# Recognizing ribosomal protein uL18 with a nanobody

A surface that mixes charged side chains, exposed backbone and small nonpolar patches poses a chemical problem: a binder must cover it while compensating the polar groups it deprives of water. Bacterial large ribosomal subunit protein uL18 presented such a site to a nanobody.

Target sequence: MSYKNENLSPRQYRQRRVRKKVRGTSERPRLCVFRSTNHIYVQAIDDETGVTLASASSREKGFEVPAAEGESADGRKIRAGAKVGEEIAKRLQEKGVGAVVFDRNGFLYHGRVKAVAQGARKGGLAF

Starting nanobody: EVQLLESGGGEVQPGGSLRLSCAASGFTVSNDYMSWYRQAPGKQREWVSTITSEGYTNYAESVKGRFTISRDNAKNTLYLQMSSLRAEDTAVYYCAKFKTDADGEVIDSPDFLYWGQGTLVTVKP

Computed backbone of the complex, before any changes:
């Protein structure tokens, strides 16, 4: 029996569809990104057990992105996304994980979400 | 056709050293992320180390400081220098290349790696 909800928002529909195609395992967890107005959050999820193997966010104590001269607030948020991406890569590698499946969680792939992906790749994760 | 041929495994005492090699063909090692994985008896395979196309190296915490990944681009060969070996390092070691789509992204499949036949490393108790 399949569930169908004709009133799903476009974001809810994208999240449901993405989850069906993108599943994490302990060897290759699902990297799921959330953003708010001021912060970005990432989790690495093993969908087979429901366990979050690692997480990182721009809201953590001690998280700093030094202001660049002339940089807009939006530019600073993008660099924060990149730093969060580098941090989740570090935390996953500490747990013996070198590859992920990148899940945009229904958000469009640009701006801060893209920056997380770029940071994670710079940090050495394969996806 | 991508081919990966691991060698250099064997038996070794605790604290010993081995150098694993992976002869690659069908692609250029320096153009890809290359990794070593290992699989101990009865366990899922686990990531050990990656060298990126830019040459940056990363290691699982369990092997950091003891293992070194490197490559020889002229020979199209990947290496894993292992030192201070422990009983828990006993495993079949695999050289791996990620399967990528036309955009260079790792494919969305449980079968996302090319790998060779593996080479057995046994660290005696």
């Amino acid at each position: 029996m399949s569930y169908k909800n004709e009133n799903l928002s476009p974001r809810q529909y994208r999240q449901r569809r993405v989850r069906k195609k993108v599943r994490g395992t302990s060897e290759r967890p699902r990297l799921c990104v959330f953003r708010s107005t001021n912060h970005i959050y990432v989790q690495a999820i093993d969908d087979e057990t429901g366990v979050t193997l690692a997480s990182a966010s721009s809201r953590e104590k001690g998280f700093e992105v030094p202001a660049a001269e002339g940089e807009s607030a939006d530019g600073r948020k993008i660099r924060a996304g990149a730093k969060v991406g580098e941090e989740i890569a570090k935390r996953l590698q500490e747990k013996g994980v070198g590859a992920v499946v990148f899940d945009r969680n229904g958000f469009l792939y640009h701006g801060r979400v893209k920056a997380v992906a770029q940071g994670a790749r710079k940090g050495g994760l394969a996806f | 056709e991508v081919q990966l041929l691991e060698s250099g495994g064997g038996e070794v005492q605790p604290g010993g050293s081995l150098r694993l090699s992976c002869a690659a063909s069908g692609f250029t090692v320096s153009n890809d992320y290359m990794s070593w994985y290992r699989q101990a008896p009865g366990k899922q395979r686990e990531w050990v180390s990656t060298i990126t196309s830019e040459g940056y190296t990363n290691y699982a915490e369990s092997v950091k400081g003891r293992f070194t990944i490197s490559r020889d681009n002229a020979k199209n060969t990947l290496y894993l220098q292992m030192s201070s070996l422990r009983a828990e390092d006993t495993a079949v070691y695999y050289c791996a290349k990620f399967k990528t789509d036309a955009d260079g992204e790792v494919i969305d499949s449980p079968d996302f790696l090319y790998w060779g036949q593996g080479t057995l490393v046994t660290v005696k108790p």

All structures and binding effects described here were computed, and none was measured. A script chose the mutations, applying each set to the best design so far, the baseline. Mutated residues belong to the binder and their contact partners to the target. Numbering is sequential along each chain, not an antibody scheme.

## 1. Positions 59 and 112

The first candidate changed tyrosine 59 to valine in CDR2 and phenylalanine 112 to glutamine in CDR3. The tyrosine had grazed target Gln93, while the phenylalanine lay against Glu27 and Arg28. What the pair produced was far weaker predicted binding. No reliable pose emerged, perhaps because aromatic packing was lost.

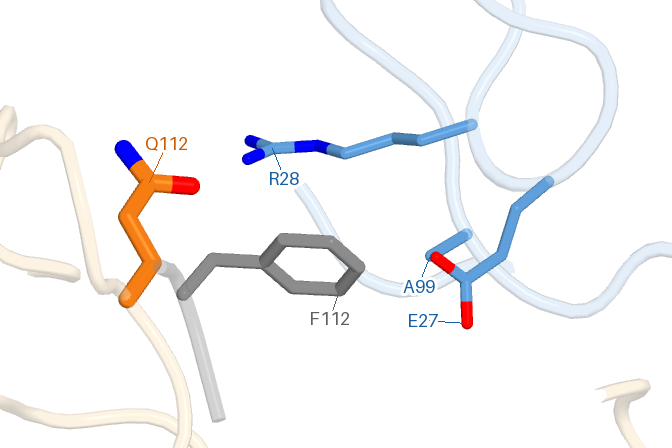
Phenylalanine 112 to glutamine, overlaid on the earlier pose, with the old side chain gray, the new one orange, and target Glu27, Arg28 and Ala99 blue. Each close-up shows one of several predicted models, with close polar atoms joined by dashes; some don't hold up in repeat predictions, and the text doesn't count them.

## 2. Position 33

Mutating tyrosine 33 to aspartate replaced a CDR1 residue that touched target Ala126 and hydrogen-bonded to the Arg121 backbone. Against the baseline, the prediction was far better, and the mutation was kept.

In a shifted pose, Asp33 formed a salt bridge with Arg121, hydrogen-bonded to the Phe127 backbone and still touched Ala126. Binder Thr50 and Thr52 gained contacts, while Glu61 and Val106 lost some. Pairing a compact carboxylate with the positive arginine probably drove the gain.

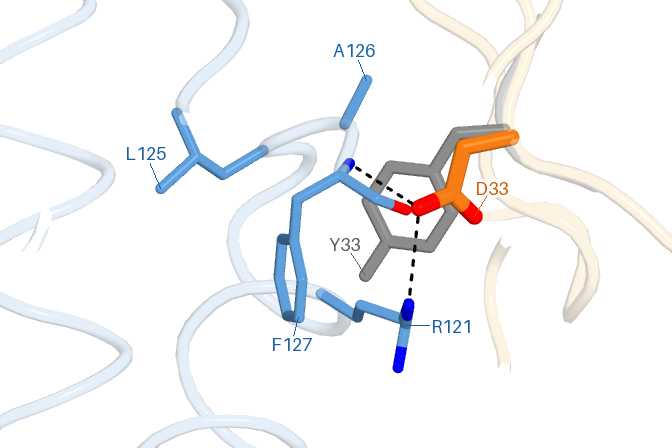
Tyrosine 33 to aspartate in the new pose, beside target Arg121, Ala126 and Phe127.

## 3. Position 107

Changing isoleucine 107 to valine shortened a CDR3 residue that rested on target Phe102, Tyr109 and Phe127 and shared a backbone hydrogen bond with Phe102. The modelled interaction suffered. The pose moved, leaving Val107 only brushing Arg28, and a new salt bridge from binder Glu54 to target Arg121 did not compensate. Valine may have been too small for the aromatic patch.

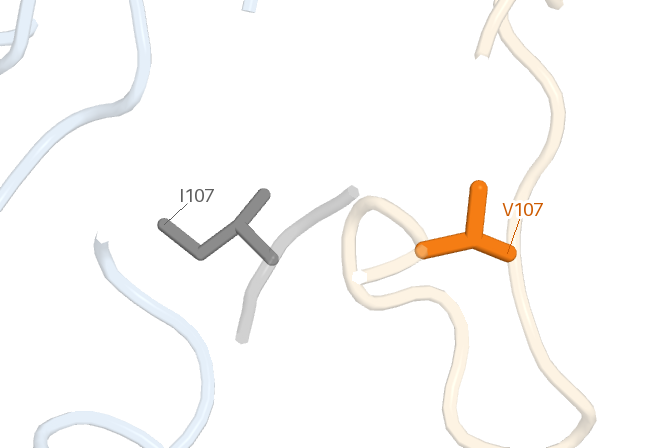
Isoleucine 107 to valine, with the old binder overlaid on the new pose.

## 4. Positions 105 and 108

This candidate changed glutamate 105 to tryptophan and aspartate 108 to phenylalanine in CDR3. Glu105 had touched target Arg14 and Val18, its backbone bonding to Arg104; Asp108 had paired with Arg28 and touched Phe127. In short, binding was predicted to be far worse. No dependable complex formed, plausibly because bulky rings replaced acids facing basic residues.

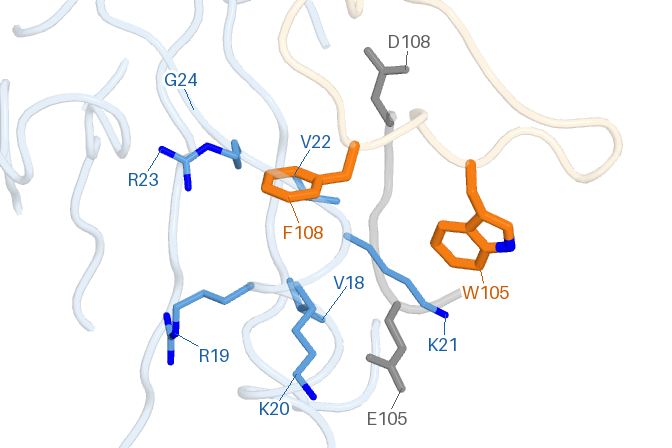
Glutamate 105 to tryptophan and aspartate 108 to phenylalanine on the earlier pose, near target Val18 through Gly24.

## 5. Positions 33 and 107

Aspartate 33 to asparagine accompanied isoleucine 107 to leucine, altering the partners of target Arg121 and Phe102, respectively. The result was much weaker computed binding, without a trustworthy pose. Loss of the aspartate's charge was a plausible cause, although the two effects were not separated.

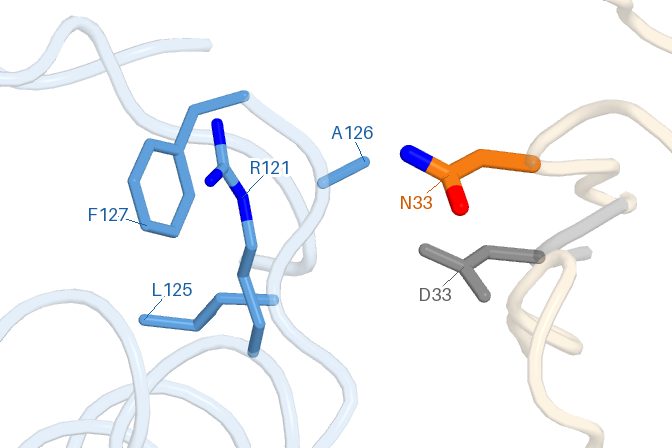
Aspartate 33 to asparagine, beside target Arg121, Ala126 and Phe127.

## 6. Positions 108 and 110

Aspartate 108 to tyrosine and proline 110 to valine altered CDR3 near target Arg28, which the aspartate had salt-bridged and the proline skimmed. Relative to the baseline, the candidate was predicted to be far worse. It could not be placed reliably, possibly through losing the ion pair or proline's restraint on the loop.

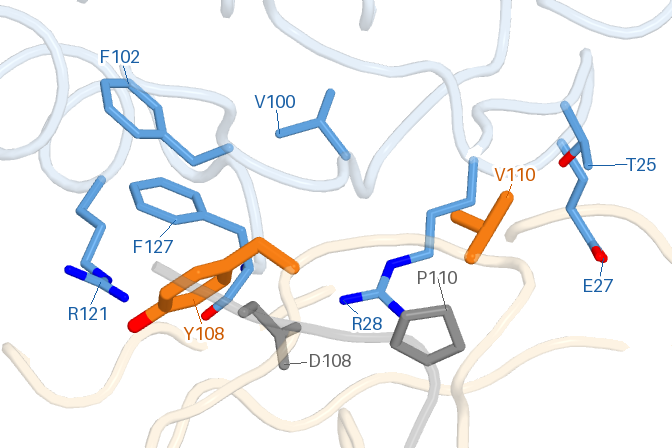
Aspartate 108 to tyrosine and proline 110 to valine on the earlier pose, near target Arg28 and Phe127.

## 7. Positions 100 and 113

Threonine 100 to aspartate came with leucine 113 to tryptophan, both in CDR3. The threonine had lightly touched target Arg121 and Phe127, and the leucine leaned on Arg28. The predicted interaction suffered greatly. No credible pose remained, and the old contacts did not explain why.

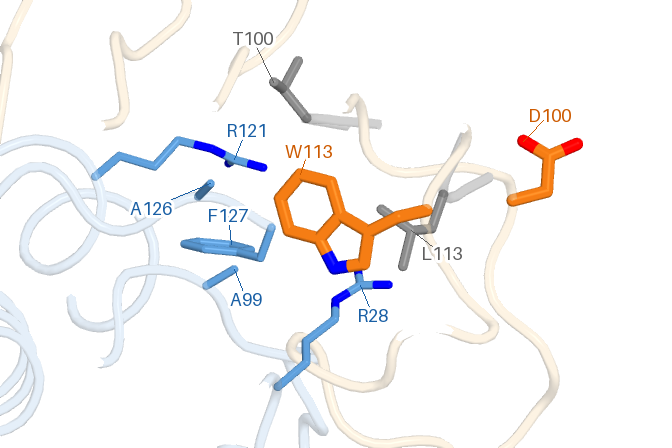
Threonine 100 to aspartate and leucine 113 to tryptophan on the earlier pose, near target Arg28, Arg121 and Phe127.

## 8. Position 33

Aspartate 33 to valine replaced only the carboxylate that engaged target Arg121 and the Phe127 backbone. In brief, far worse binding was expected. No reliable pose was found. Valine can form neither a salt bridge nor a side-chain hydrogen bond, which suggested that these polar links anchored the binder.

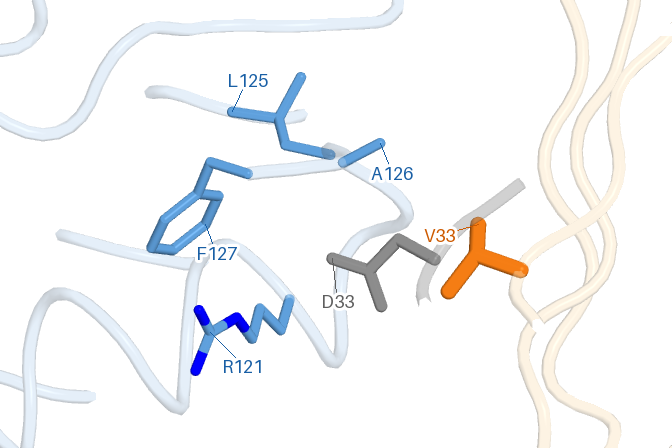
Aspartate 33 to valine, beside target Arg121, Ala126 and Phe127.

## 9. Positions 56 and 104

This candidate changed tyrosine 56 to methionine in CDR2 and glycine 104 to isoleucine in CDR3. The ring had rested on target Lys122, and the glycine backbone had bonded to Arg104. What followed was far weaker modelled binding, with no settled pose. Isoleucine may have disfavored a turn that glycine allowed, though losing the ring could also have mattered.

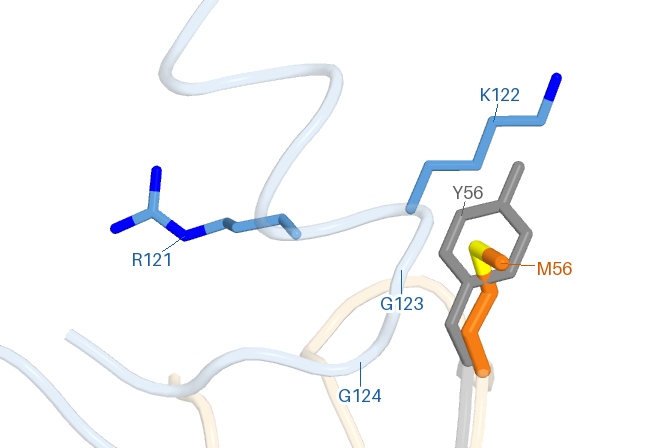
Tyrosine 56 to methionine on the earlier pose, near target Arg121 through Gly124.

## 10. Position 58

Asparagine 58 to leucine removed a CDR2 amide that touched target Gln93 and Gly124 and hydrogen-bonded to the Gly123 backbone. Compared with the baseline, the prediction was far worse. No convincing complex appeared. Because leucine is similar in size but nonpolar, the lost hydrogen bond was the likely cause.

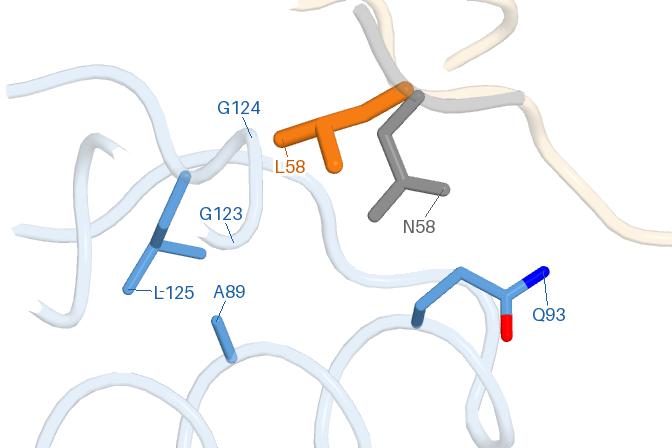
Asparagine 58 to leucine on the earlier pose, near target Gln93, Gly123 and Gly124.

## 11. Positions 58 and 59

Asparagine 58 to alanine removed the same amide, while tyrosine 59 to arginine altered a neighbor whose backbone bonded to target Gln93. The computed interaction suffered severely, and placement became uncertain. The missing amide again offered an explanation, although the added positive charge may have contributed.

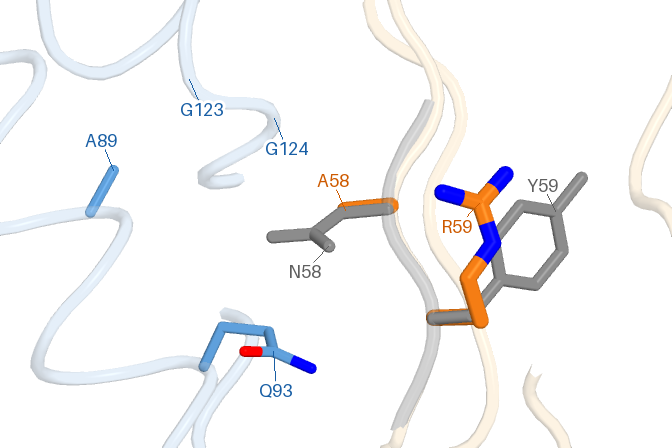
Asparagine 58 to alanine and tyrosine 59 to arginine on the earlier pose, near target Gln93 and Gly123.

## 12. Positions 101 and 113

In CDR3, aspartate 101 to glutamine joined leucine 113 to tryptophan. Asp101 had lacked a steady partner, while Leu113 lay against target Arg28. In short, predicted binding improved, and both mutations entered the baseline.

Gln101 packed against target Phe102 and Phe127 and hydrogen-bonded to the Phe102 backbone, while its own backbone bonded to Arg121 and the Phe127 backbone. Trp113 covered Glu27 and Arg28. Binder Asp103 reached target Tyr109, though binder Thr50 and Thr52 lost contacts. The longer, neutral amide appeared well suited to exposed backbone, but neither mutation was tested alone.

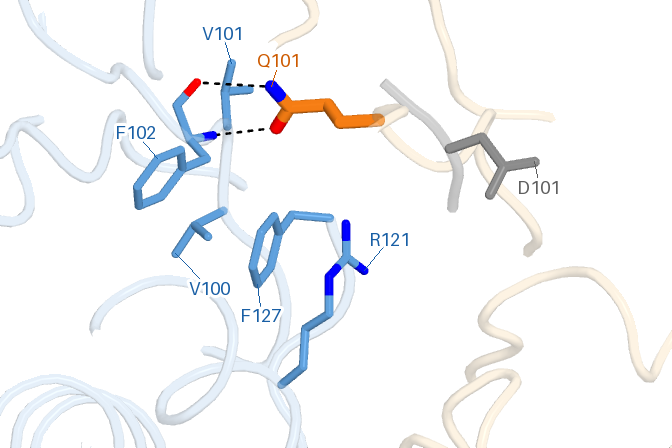
Aspartate 101 to glutamine in the new pose, beside target Phe102, Arg121 and Phe127.

## 13. Positions 52 and 99

Threonine 52 to tyrosine in CDR2 was paired with lysine 99 to tryptophan in CDR3. The threonine had sat against target Gly124, and the lysine scarcely reached Arg28. The pair produced much weaker predicted binding. No dependable pose survived, perhaps because the large rings crowded the interface or the loops.

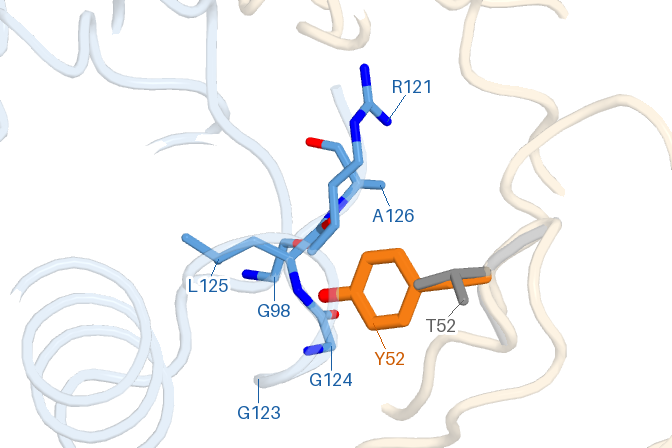
Threonine 52 to tyrosine on the earlier pose, near target Arg121, Gly124 and Ala126.

## 14. Positions 33 and 108

Aspartate 33 to asparagine and aspartate 108 to asparagine neutralized two acids. The first had paired with target Arg121, and the second by now touched Lys21. Set against the baseline, computed binding was far worse, with no reliable pose. Since shape was nearly preserved, charge probably mattered, consistent with the earlier replacements of Asp33.

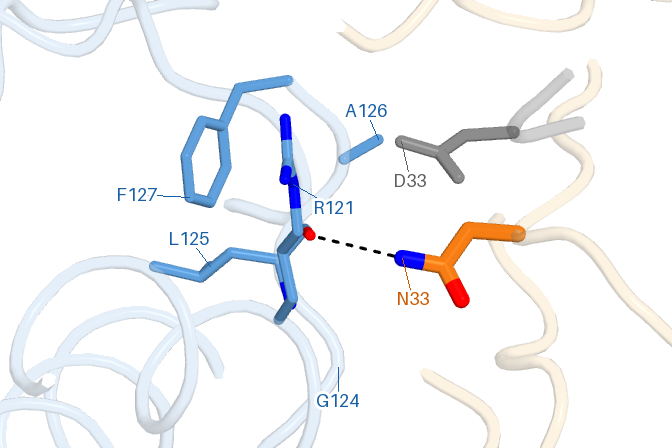
Aspartate 33 to asparagine, beside target Arg121, Gly124 and Phe127.

## 15. Positions 98 and 107

Phenylalanine 98 to isoleucine and isoleucine 107 to leucine reshaped nonpolar parts of CDR3. Phe98 had touched target Arg28, Ala99 and Ala126, while Ile107 now rested on Val101. The modelled interaction benefited, and both mutations were carried forward.

Ile98 met Arg28, Ala126 and Phe127, whereas Leu107 only grazed Lys21, Val22, Arg28 and Val101. A better fit at position 98 was plausible but not isolated. Leucine's acceptability here also pointed toward binder Asn33 as the liability in candidate 5.

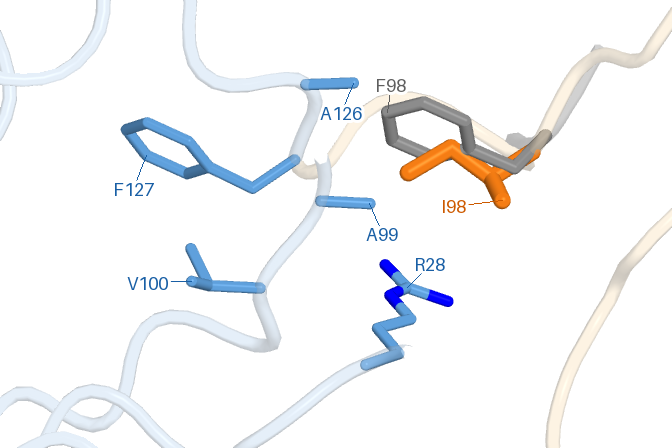
Phenylalanine 98 to isoleucine, among target Arg28, Ala99, Ala126 and Phe127.

## 16. Positions 52 and 106

This candidate changed threonine 52 to isoleucine, against target Gly124, and valine 106 to threonine, where CDR3 skimmed Val22 and Arg104. In brief, little change in binding was predicted, and the baseline stood. Ile52 added contact with Arg121 and Ala126, and Thr106 settled on Val22. Binder Gln101, however, lost its backbone bond to target Phe127, possibly cancelling those gains.

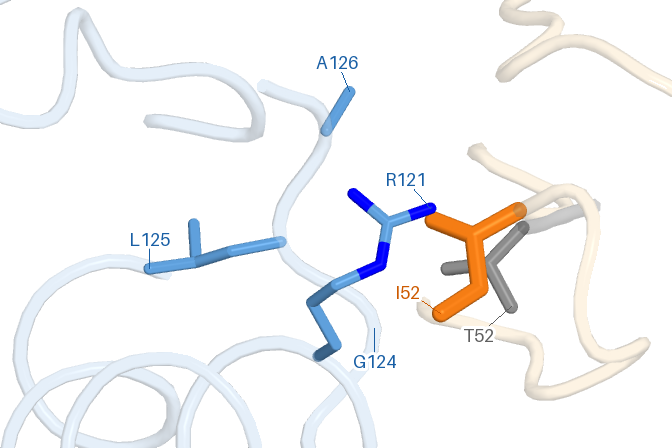
Threonine 52 to isoleucine, beside target Arg121, Gly124 and Ala126.

## 17. Positions 56 and 59

Tyrosine 56 to threonine and tyrosine 59 to glutamate altered CDR2 residues that had, respectively, touched target Lys122 and bonded through the backbone to Gln93. What they produced was weaker predicted binding.

Thr56 touched Gly124 instead, and Glu59 had no steady partner. Binder Asn58 and Asp103 gained hydrogen bonds, but Glu61 lost its bond to target Gln93 and Gln101 its bond to Phe127. The rings may have helped hold this edge in place.

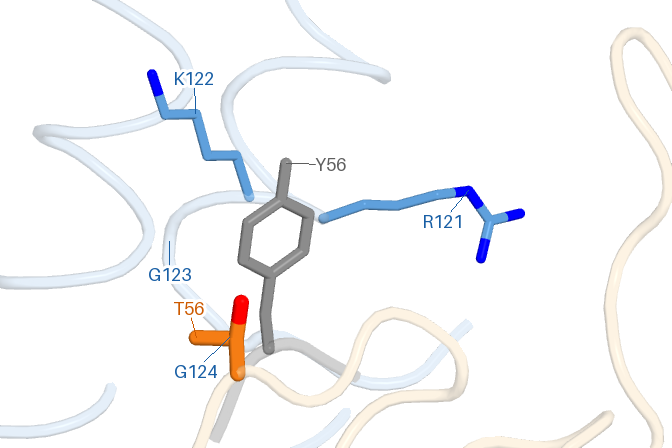
Tyrosine 56 to threonine, near target Arg121 through Gly124.

## 18. Positions 33 and 52

Aspartate 33 to valine and threonine 52 to methionine replaced the salt-bridge partner of target Arg121 and a neighbor of Gly124. The predicted interaction suffered heavily, leaving no credible pose. Valine alone had done likewise in candidate 8, so losing the carboxylate probably sufficed.

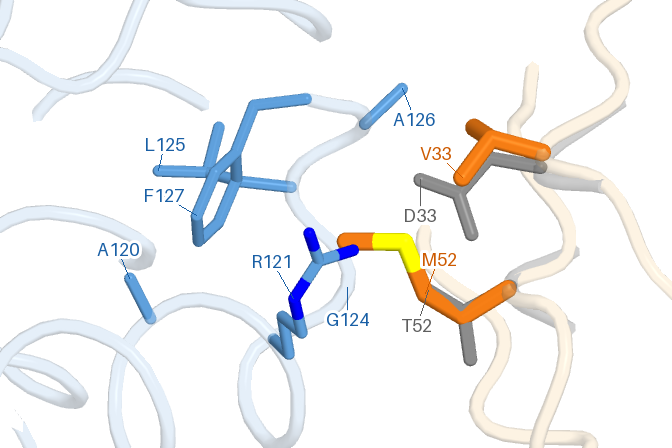
Aspartate 33 to valine and threonine 52 to methionine on the earlier pose, near target Arg121, Gly124 and Phe127.

## The resulting design

Candidate 15 was the best overall, with far better predicted binding than the start. It carried tyrosine 33 to aspartate, phenylalanine 98 to isoleucine, aspartate 101 to glutamine, isoleucine 107 to leucine and leucine 113 to tryptophan.

Final sequence: EVQLLESGGGEVQPGGSLRLSCAASGFTVSNDDMSWYRQAPGKQREWVSTITSEGYTNYAESVKGRFTISRDNAKNTLYLQMSSLRAEDTAVYYCAKIKTQADGEVLDSPDFWYWGQGTLVTVKP

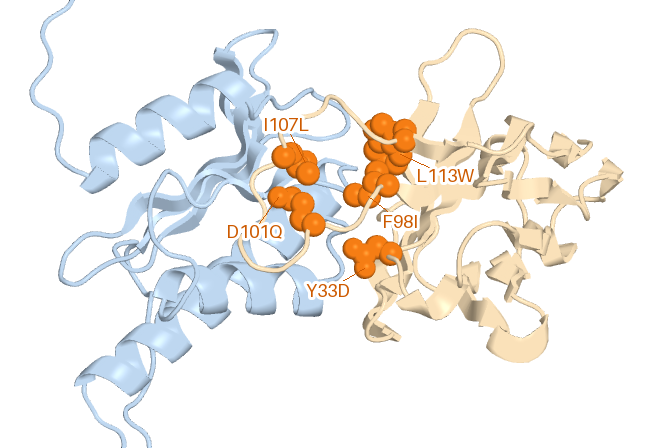
The final complex, with the target pale blue, the binder pale orange and the side chains that differ from the start as orange spheres.

## What the site asks of a binder

The predictions most clearly favored two polar anchors on the binder: aspartate at 33, facing target Arg121 and the Phe127 backbone, and asparagine at 58, bonding to the Gly123 backbone.

On evidence from paired mutations, they also favored a neutral amide at binder position 101 against target Phe102 and Phe127, branched nonpolar residues at 98 and 107, and tryptophan at 113 over target Arg28 and Ala99. The unmutated framework completed the modelled interface, with binder Tyr37 and Arg45 at target Glu27, and binder Trp47 and Glu61 at Gln93.

The predictions disfavored neutralizing binder Asp33, removing the Asn58 amide or shortening residue 107 to valine. Less conclusively, they argued against replacing the binder's tyrosines at 56 and 59, or adding large side chains at 52, 104 and 108. Extra packing did not always improve predicted binding, whereas matching the target's charges and exposed backbone appeared central to it.